Target, the archaeal signal recognition particle 19 kDa protein: MTVDPEDAIVLWPSYFDLRVARAAGRKVAKKKAVEGPTAHMVFEAVKSLGLDCILELEKAYPRFWHKHEGRVLVEPKLKKTVLVDKVAAKLKTMPREKA

Starting antibody Fv, with heavy chain (HC) and light chain (LC) each numbered sequentially: VH: QVQLPESGPRLVKPSETLSLTCSVSGESIESSISLFTWIRQHPGKGLEWIGNINKFGVTDYSPSLKTRLTISIDTSKNQFYLRLNSATAADTAVYYCAREVPLPDTDTLDFPYIYVWGQGTTVTVSS VL: DIVMTQSPLSLPVTPGEPASISCRSSQSLSDSDGDSYLDWYLQKPGQSPQLLIYLASERASGVPDRFSGSGSGTYFTLKISRVEAEDVGVYYCMQDGTDVDTFGQGTKVEIK

In silico complex, binder last:
């Protein structure tokens, strides 16, 4: 299956990041978040759910390098809120950063 | 063993700022995965969650107190703080600091958090 | 804002008898895996609150098996199969599935 970028659900690593306030873009509760997830970790979490997705690194986009987090485009089989919740749960099972 | 003594003035005049300090001993805030939390209990009444902060300074506040509330953290002193502006008699309570910590390993991958409580300190707001 | 409502607020009991406390949330406390982020605490007189039940039905370590929790979504129950004198105090339900934790009003359990 191929993910259509125009219909895809966009997931940013900051959705899941303990270092990010809700107002700054975190989408899951701090108790469900992890420290410093990368776009690659989000990509692997989505793949582990059996969903088609595309990893996009910011190297191909605007020359303002302050947006280096990358993102994941996910096939729209789940509602975004459900997808975010499931990805957060998978990230918790992946190797933790130091406490 | 981790201890959470609360300190600060026990009597606050109306309209002044209620300020408390929680000193964390037995654990370093900088290396902790805990949430550092304030909870209060009014005389003869139930528990009210006030808010928390993590080691990165990310806060969450009770909606009912948010406009008057500041929680802050100083990892070098291993302390976190409560400031509640424009105090009224309704703010009279026992104030607890606490750590919200993940439960020890369980059969599940979920890590529900539990509270590890301080002893509490009574603050009276009165003229 | 999630509102947590307990019933009853006062529960006089006779030792040896069963007791039941309910808790209702204004929003579902379930995640996508079906886990409900609802805890039960007991505050004994003069003590800090202690955890009894987490995830609606899981008994915390060291909690006697006479305590059981049930429910999902928006309605939850704590049961004590046979109340003992040491069980007196104020029982709280609490939701912790968001960034804001919310306690119920408390249920005071006391001996008749």
């Amino acid at each position: 299956m191929t993910v259509d970028p125009e219909d895809a659900i966009v997931l940013w690593p900051s959705y899941f990041d303990l270092r990010v306030a809700r107002a700054a873009g975190r989408k899951v509760a701090k108790k469900k978040a992890v420290e410093g997830p990368t776009a690659h970790m989000v990509f692997e979490a989505v793949k582990s759910l059996g969903l088609d997705c595309i990893l996009e690194l910011e190297k191909a986009y605007p020359r303002f390098w302050h947006k280096h987090e990358g993102r994941v485009l996910v096939e729209p089989k789940l509602k975004k809120t459900v997808l975010v919740d499931k990805v957060a749960a998978k990230l918790k099972t992946m190797p933790r950063e130091k406490a | 063993q981790v201890q959470l003594p609360e300190s600060g003035p026990r009597l606050v005049k109306p309209s002044e700022t209620l300020s408390l300090t929680c000193s964390v001993s037995g654990e370093s805030i900088e290396s902790s995965i805990s949430l550092f939390t304030w909870i209060r209990q009014h005389p003869g009444k139930g528990l009210e969650w006030i808010g928390n902060i993590n080691k990165f300074g990310v806060t969450d506040y009770s909606p009912s107190l948010k406009t008057r509330l500041t929680i802050s953290i100083d990892t070098s002193k291993n302390q976190f703080y409560l400031r509640l502006n424009s105090a009224t008699a309704a703010d009279t309570a026992v104030y607890y600091c606490a750590r919200e910590v993940p439960l020890p390993d369980t059969d599940t991958l979920d890590f529900p958090y539990i509270y590890v409580w301080g002893q509490g300190t009574t603050v009276t707001v009165s003229s | 804002d999630i509102v947590m409502t307990q019933s009853p607020l006062s529960l006089p009991v006779t030792p040896g008898e069963p007791a039941s406390i309910s808790c209702r949330s204004s929003q579902s406390l379930s995640d996508s895996d079906g886990d409900s982020y609802l805890d039960w605490y007991l505050q004994k007189p003069g003590q800090s609150p202690q955890l009894l039940i987490y995830l609606a039905s899981e008994r915390a370590s060291g909690v006697p098996d006479r305590f059981s929790g049930s429910g999902s979504g928006t309605y939850f129950t704590l049961k004590i199969s046979r109340v003992e004198a040491e069980d007196v105090g104020v029982y709280y339900c609490m939701q912790d599935g968001t960034d804001v934790d919310t306690f119920g009003q408390g249920t005071k359990v006391e001996i008749k």

All structures were computed rather than measured, so every effect on binding should be read as a prediction.

## Design 1: HC positions 33, 35 and 58

Three HC substitutions, I to N at position 33 and L to I at position 35 in CDR-H1, and V to L at position 58 in CDR-H2, lowered predicted affinity relative to the starting Fv. HC position 33 had no stable target contact in either form. HC I35 still lay against target K31, and HC L58 against target R19, V20 and A21, but both lost the packing their predecessors had made on target K30. The salt bridge from HC D60 to target R26 also disappeared, while HC F111 gained contact with target K92.

A poorer fit around target K30 may have been responsible, although no substitution was tested alone. The starting Fv remained the current lead.

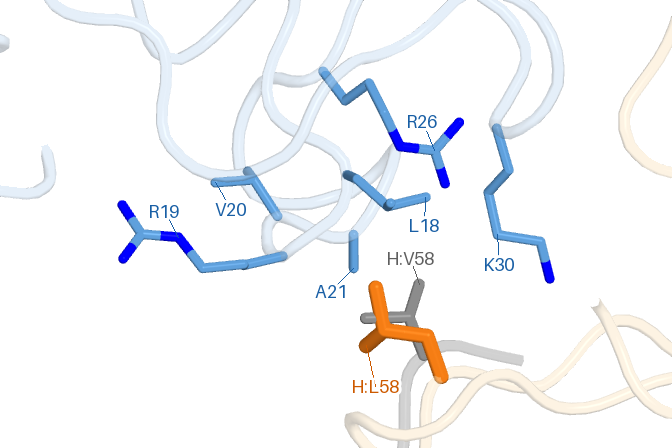
V to L at HC position 58, with the old side chain in gray, the new one in orange, and target residues including R19, V20, A21 and K30 in blue. Here and below, any dashes link polar atoms that lie close in one sampled model; a bond that most other predictions lack is treated as absent in the text.

## Design 2: LC position 33

D to N at LC position 33, in CDR-L1, was predicted to strengthen binding. The aspartate had formed a salt bridge with target K86, whereas the asparagine only grazed target D85, K86 and A89.

The lost salt bridge does not explain a gain. One possibility is that a neutral amide of similar size was better suited to a patch of mixed charge, where acidic target D85 could repel an aspartate. This design became the current lead, and LC N33 was carried forward.

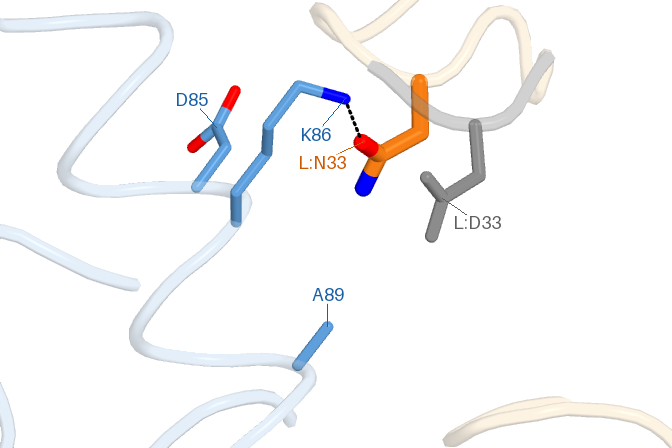
D to N at LC position 33, shown with target D85, K86 and A89.

## Design 3: HC position 100

With E to M at HC position 100, in CDR-H3, predicted affinity was essentially unchanged. The glutamate's salt bridge with target K31 gave way to methionine packing against the same lysine. LC D96 and LC T98 gained backbone hydrogen bonds to target K31, and HC L109 came to rest on target T93.

Lysine offers a hydrocarbon stem as well as a charged tip, so packing and hydrogen bonding plausibly made up for the missing charge pair. The substitution was not retained.

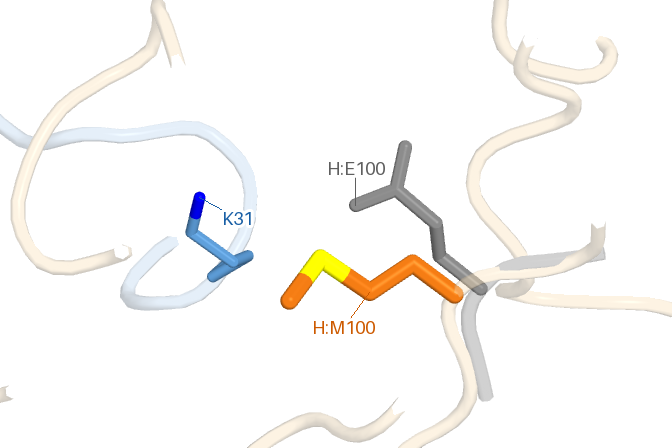
E to M at HC position 100, shown with target K31.

## Design 4: HC position 52

The design carrying N to Y at HC position 52, in CDR-H2, ranked far lower than the current lead. The asparagine had hydrogen bonded to target K30, but the tyrosine only packed against it. That lysine also lost its salt bridge with HC D60 and its contact with HC V58. LC D99 traded its salt bridge with target R22 for packing, although it gained a backbone hydrogen bond to target K30.

The bulky ring probably disturbed a site in which small polar side chains held the lysine's amino group. HC N52 was kept.

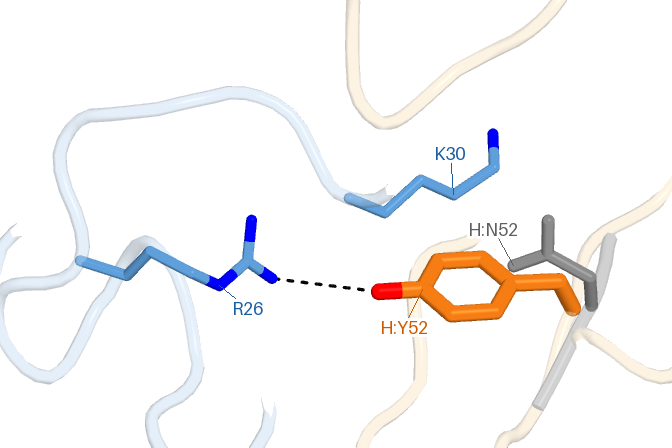
N to Y at HC position 52, shown with target R26 and K30.

## Design 5: HC position 60, LC positions 32 and 37

D to N at HC position 60 (CDR-H2), together with S to R at LC position 32 and Y to H at LC position 37 (both CDR-L1), was predicted to weaken binding greatly. In the current lead, HC D60 formed a salt bridge with target K30, LC S32 nestled against target V82 and D85 and hydrogen bonded to the latter, and LC Y37 lay against target K32.

The variant could not be placed reliably on the target, so its contacts were unknown. Removing an acid and adding a base may have been unfavorable opposite so basic a surface, but the individual effects could not be separated. The current lead was unchanged.

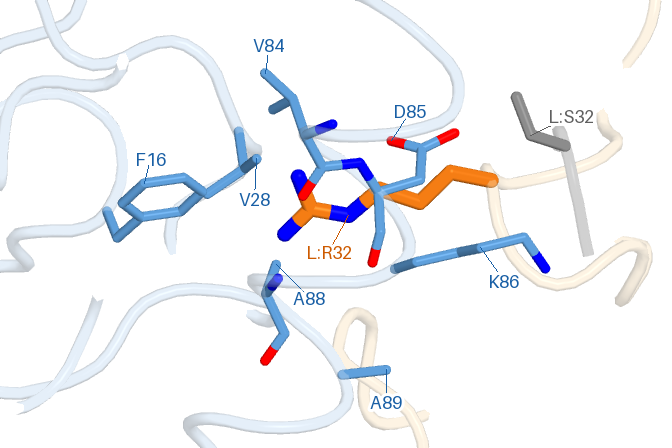
S to R at LC position 32, overlaid on the earlier design's pose, with target residues including V84, D85, K86 and A89.

## Design 6: HC position 113, LC positions 31 and 37

Y to V at HC position 113 (CDR-H3) was combined with D to E at LC position 31 and Y to F at LC position 37 (both CDR-L1), and the modelled interaction became weaker. The short valine did not maintain the tyrosine's contact with target K31. LC E31 preserved the salt bridge with target K32 but brought its negative charge close to target D85, while LC F37 still packed against target K32. Nearby, LC S32 lost its contact with target V82 and a hydrogen bond to target D85.

Lost packing and charge repulsion were both plausible costs, apparently not offset by new contacts such as HC P112 against target K31. None of the substitutions was kept.

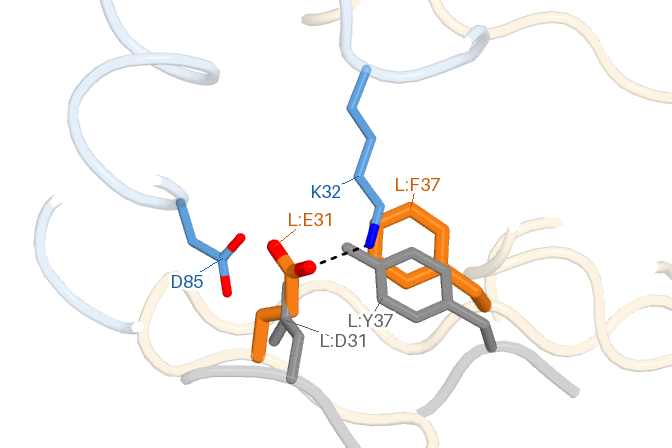
D to E at LC position 31 and Y to F at LC position 37, shown with target K32 and D85.

## Design 7: HC positions 111 and 113, LC position 32

F to W at HC position 111 and Y to S at HC position 113 (both CDR-H3), with S to R at LC position 32, gave much lower predicted affinity. HC W111 reached target K31 and K32, where the phenylalanine had made no lasting contact, but HC S113 retained little of the tyrosine's packing on target K31. LC R32 lay across target T81, V82 and D85, hydrogen bonding to T81 instead of D85.

As in design 6, a smaller residue at HC position 113 coincided with lost hydrogen bonding at LC position 32. Either could have mattered, as could the added tryptophan. The design was set aside.

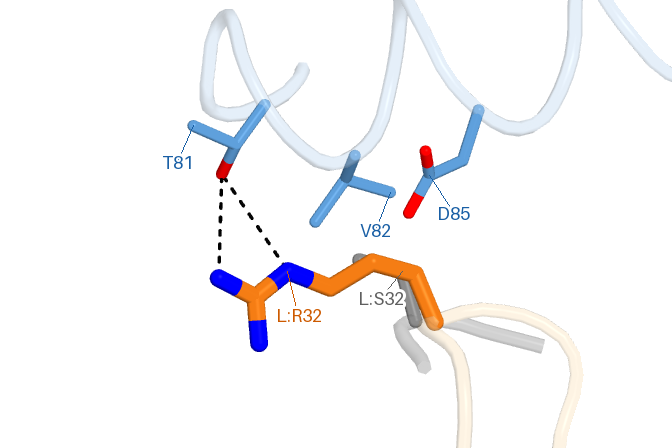
S to R at LC position 32, shown with target T81, V82 and D85.

## Design 8: HC position 60

On its own, D to P at HC position 60 was predicted to diminish binding sharply. The aspartate had paired with target K30, and no dependable model of the complex emerged with proline in its place. Proline removes both the charge and the backbone amide hydrogen, so the cause could have been the missing salt bridge, a distorted CDR-H2, or both. HC D60 was retained.

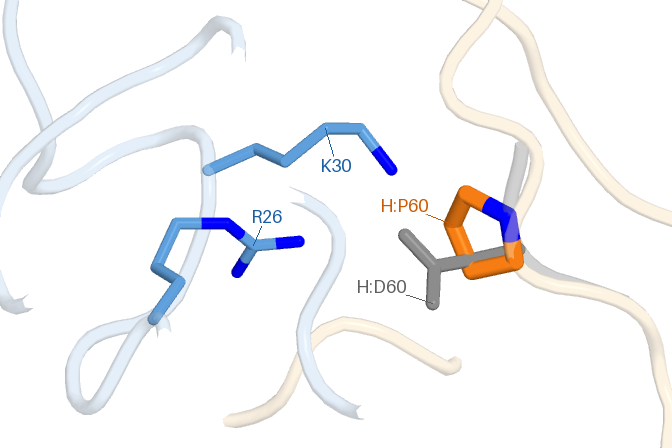
D to P at HC position 60, overlaid on the earlier design's pose, with target R26 and K30.

## Design 9: LC position 99

D to Y at LC position 99, in CDR-L3, ranked lower than the current lead. The aspartate had formed salt bridges with target R22, R26 and K30, touched A29 and hydrogen bonded to the K30 backbone. The tyrosine offered only packing, against target R22, V28 and A29.

HC N54 and HC F111 gained contacts with target K30 and K92, respectively, but added packing seemed a poor replacement for a negative charge within this basic cluster. The substitution was dropped.

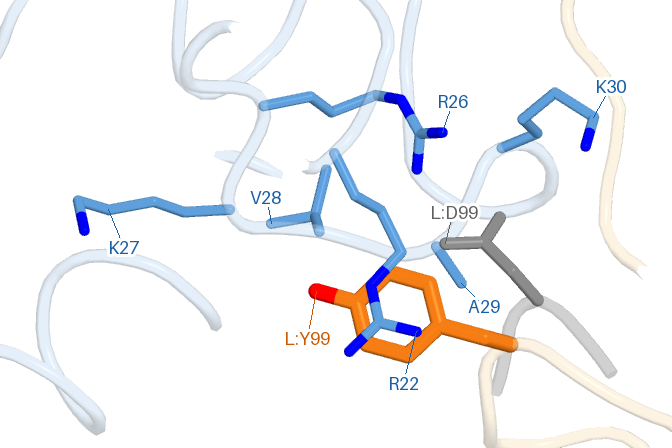
D to Y at LC position 99, with target residues including R22, R26, V28, A29 and K30.

## Design 10: HC position 35

After L to W at HC position 35, the modelled interaction became much weaker. The leucine had fitted against target K30 and K31, whereas the tryptophan variant had no well-defined binding orientation. The indole may have been too large for this space. Considered with the contact lost by isoleucine in design 1, this suggested a position sensitive to shape as well as hydrophobicity. HC L35 stayed.

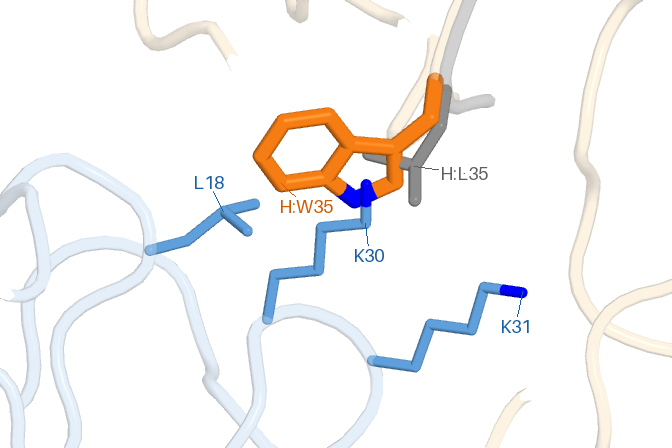
L to W at HC position 35, shown with target L18, K30 and K31.

## Design 11: HC positions 52 and 56, LC position 99

A design with N to V at HC position 52, F to M at HC position 56 (both CDR-H2) and D to E at LC position 99 ranked far lower. In the current lead, HC N52 and LC D99 both engaged target K30, and HC F56 covered target L18, R19 and E35.

The new complex was too uncertain for contacts to be assigned. Valine lacks a hydrogen bonding side chain and glutamate holds its charge farther out than aspartate, so the site around target K30 may have suffered, but loss of the aromatic ring could also have contributed. Nothing was carried forward.

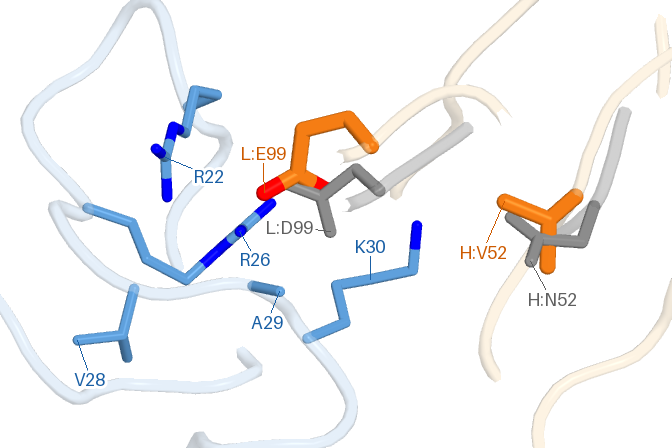
D to E at LC position 99 and N to V at HC position 52, overlaid on the earlier design's pose, with target residues including R22, R26 and K30.

## Design 12: HC positions 56 and 113, LC position 101

F to V at HC position 56, Y to W at HC position 113 and D to N at LC position 101 (CDR-L3) together left predicted affinity about the same. HC V56 kept only target R19 of the phenylalanine's partners, and HC V58 lost its packing on target R19 and K30. HC W113 maintained aromatic contact with target K31, while LC N101 merely brushed this lysine, with which the aspartate had formed a salt bridge.

Compensation may have come from LC D96 packing against target K31 and from new backbone hydrogen bonds linking HC L109 to target K92 and LC G97 to target K32. The current lead was retained.

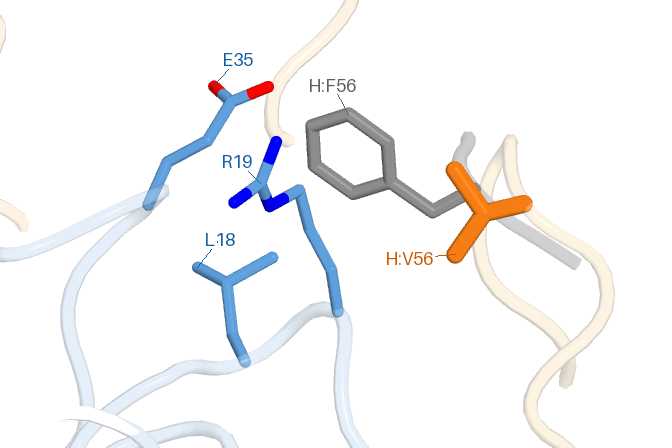
F to V at HC position 56, shown with target L18, R19 and E35.

## Design 13: HC position 56

The single substitution F to I at HC position 56 was predicted to weaken binding severely. No trustworthy arrangement was obtained to show what replaced the ring's contacts with target L18, R19 and E35. Because the similarly branched valine had been tolerated in design 12, loss of the ring was not a sufficient explanation. The accompanying substitutions may have compensated there, but the contacts left the difference unresolved. HC F56 was kept.

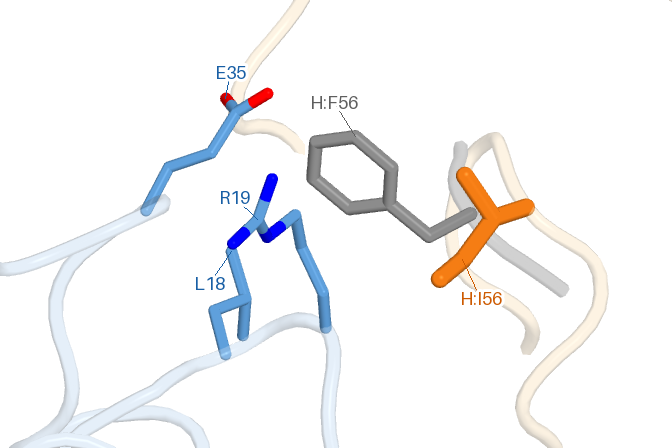
F to I at HC position 56, shown with target L18, R19 and E35.

## Design 14: LC position 97

G to L at LC position 97, in CDR-L3, ranked about level with the current lead. The glycine had made only glancing contact with target A29 and K32, and the leucine only skimmed A29. The larger side chain apparently found little target surface to bury, and it was not adopted.

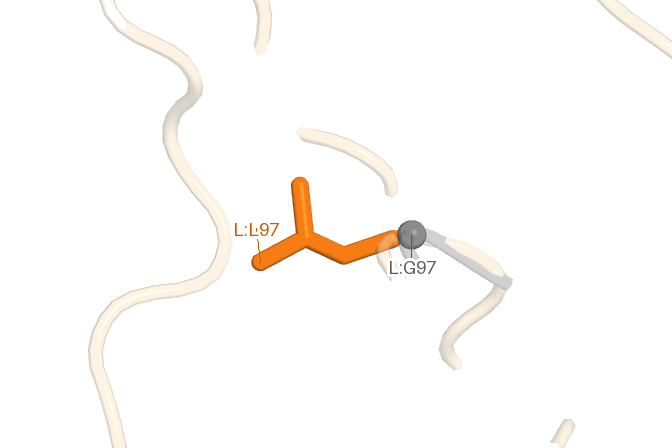
G to L at LC position 97, with no target residue near enough to be drawn.

## Design 15: HC positions 59, 110 and 111

Three HC substitutions, T to A at position 59 in CDR-H2, and D to K at position 110 and F to L at position 111 in CDR-H3, were predicted to boost binding. HC position 59 remained in marginal contact with target K30. HC D110 had packed against target K92, but HC K110 made no persistent contact. Instead, HC L111 settled against target K92, whereas the phenylalanine had not steadily engaged the target in the current lead.

Leucine may have suited the lysine's hydrocarbon stem better than aspartate did, although no design isolated its contribution. All three substitutions were kept.

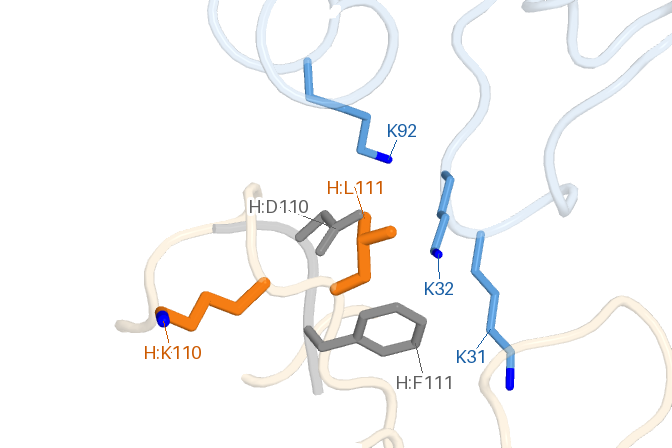
F to L at HC position 111 and D to K at HC position 110, shown with target K31, K32 and K92.

## Final design and target preferences

Design 15 was the best overall and had higher predicted affinity than the starting Fv. It carried LC N33 with HC A59, K110 and L111, and its interface was modelled with confidence.

Final sequence: VH: QVQLPESGPRLVKPSETLSLTCSVSGESIESSISLFTWIRQHPGKGLEWIGNINKFGVADYSPSLKTRLTISIDTSKNQFYLRLNSATAADTAVYYCAREVPLPDTDTLKLPYIYVWGQGTTVTVSS VL: DIVMTQSPLSLPVTPGEPASISCRSSQSLSDSNGDSYLDWYLQKPGQSPQLLIYLASERASGVPDRFSGSGSGTYFTLKISRVEAEDVGVYYCMQDGTDVDTFGQGTKVEIK

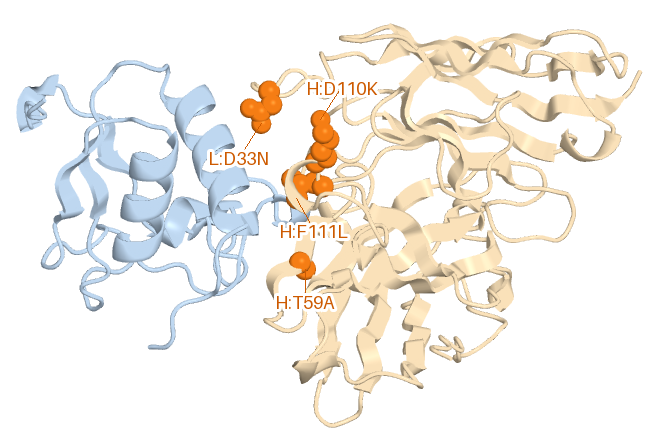
The whole final complex, with the target in pale blue, the binder in pale orange and the side chains that differ from the start as orange spheres.

The predictions favored a binder that met this lysine- and arginine-rich surface with well-placed acids and closely fitted packing. The region around target K30 appeared most demanding. It favored aspartates at HC position 60 and LC position 99, which between them paired with target R22, R26 and K30, and a small hydrogen bonding residue at HC position 52. HC L35 and V58 supplied aliphatic packing, and phenylalanine was the safest choice at HC position 56, against target L18, R19 and E35.

Target K31 was met by HC E100, LC D96 and LC D101, yet designs lacking the charge at HC position 100 or LC position 101 held their rank. An aromatic residue at HC position 113 seemed preferable there, on evidence from combined substitutions only. In CDR-L1, the final model placed LC D31 and Y37 against target K32, the small LC S32 against target D85, and the neutral LC N33 in a hydrogen bond with target K86. HC L109 and L111 added nonpolar contact along target A89, K92 and T93.

The predictions argued against large aromatics at HC positions 35 and 52, proline at HC position 60 and tyrosine at LC position 99, as well as isoleucine at HC position 56. Less directly, they disfavored arginine at LC position 32, small residues at HC position 113 and negative charge close to target D85.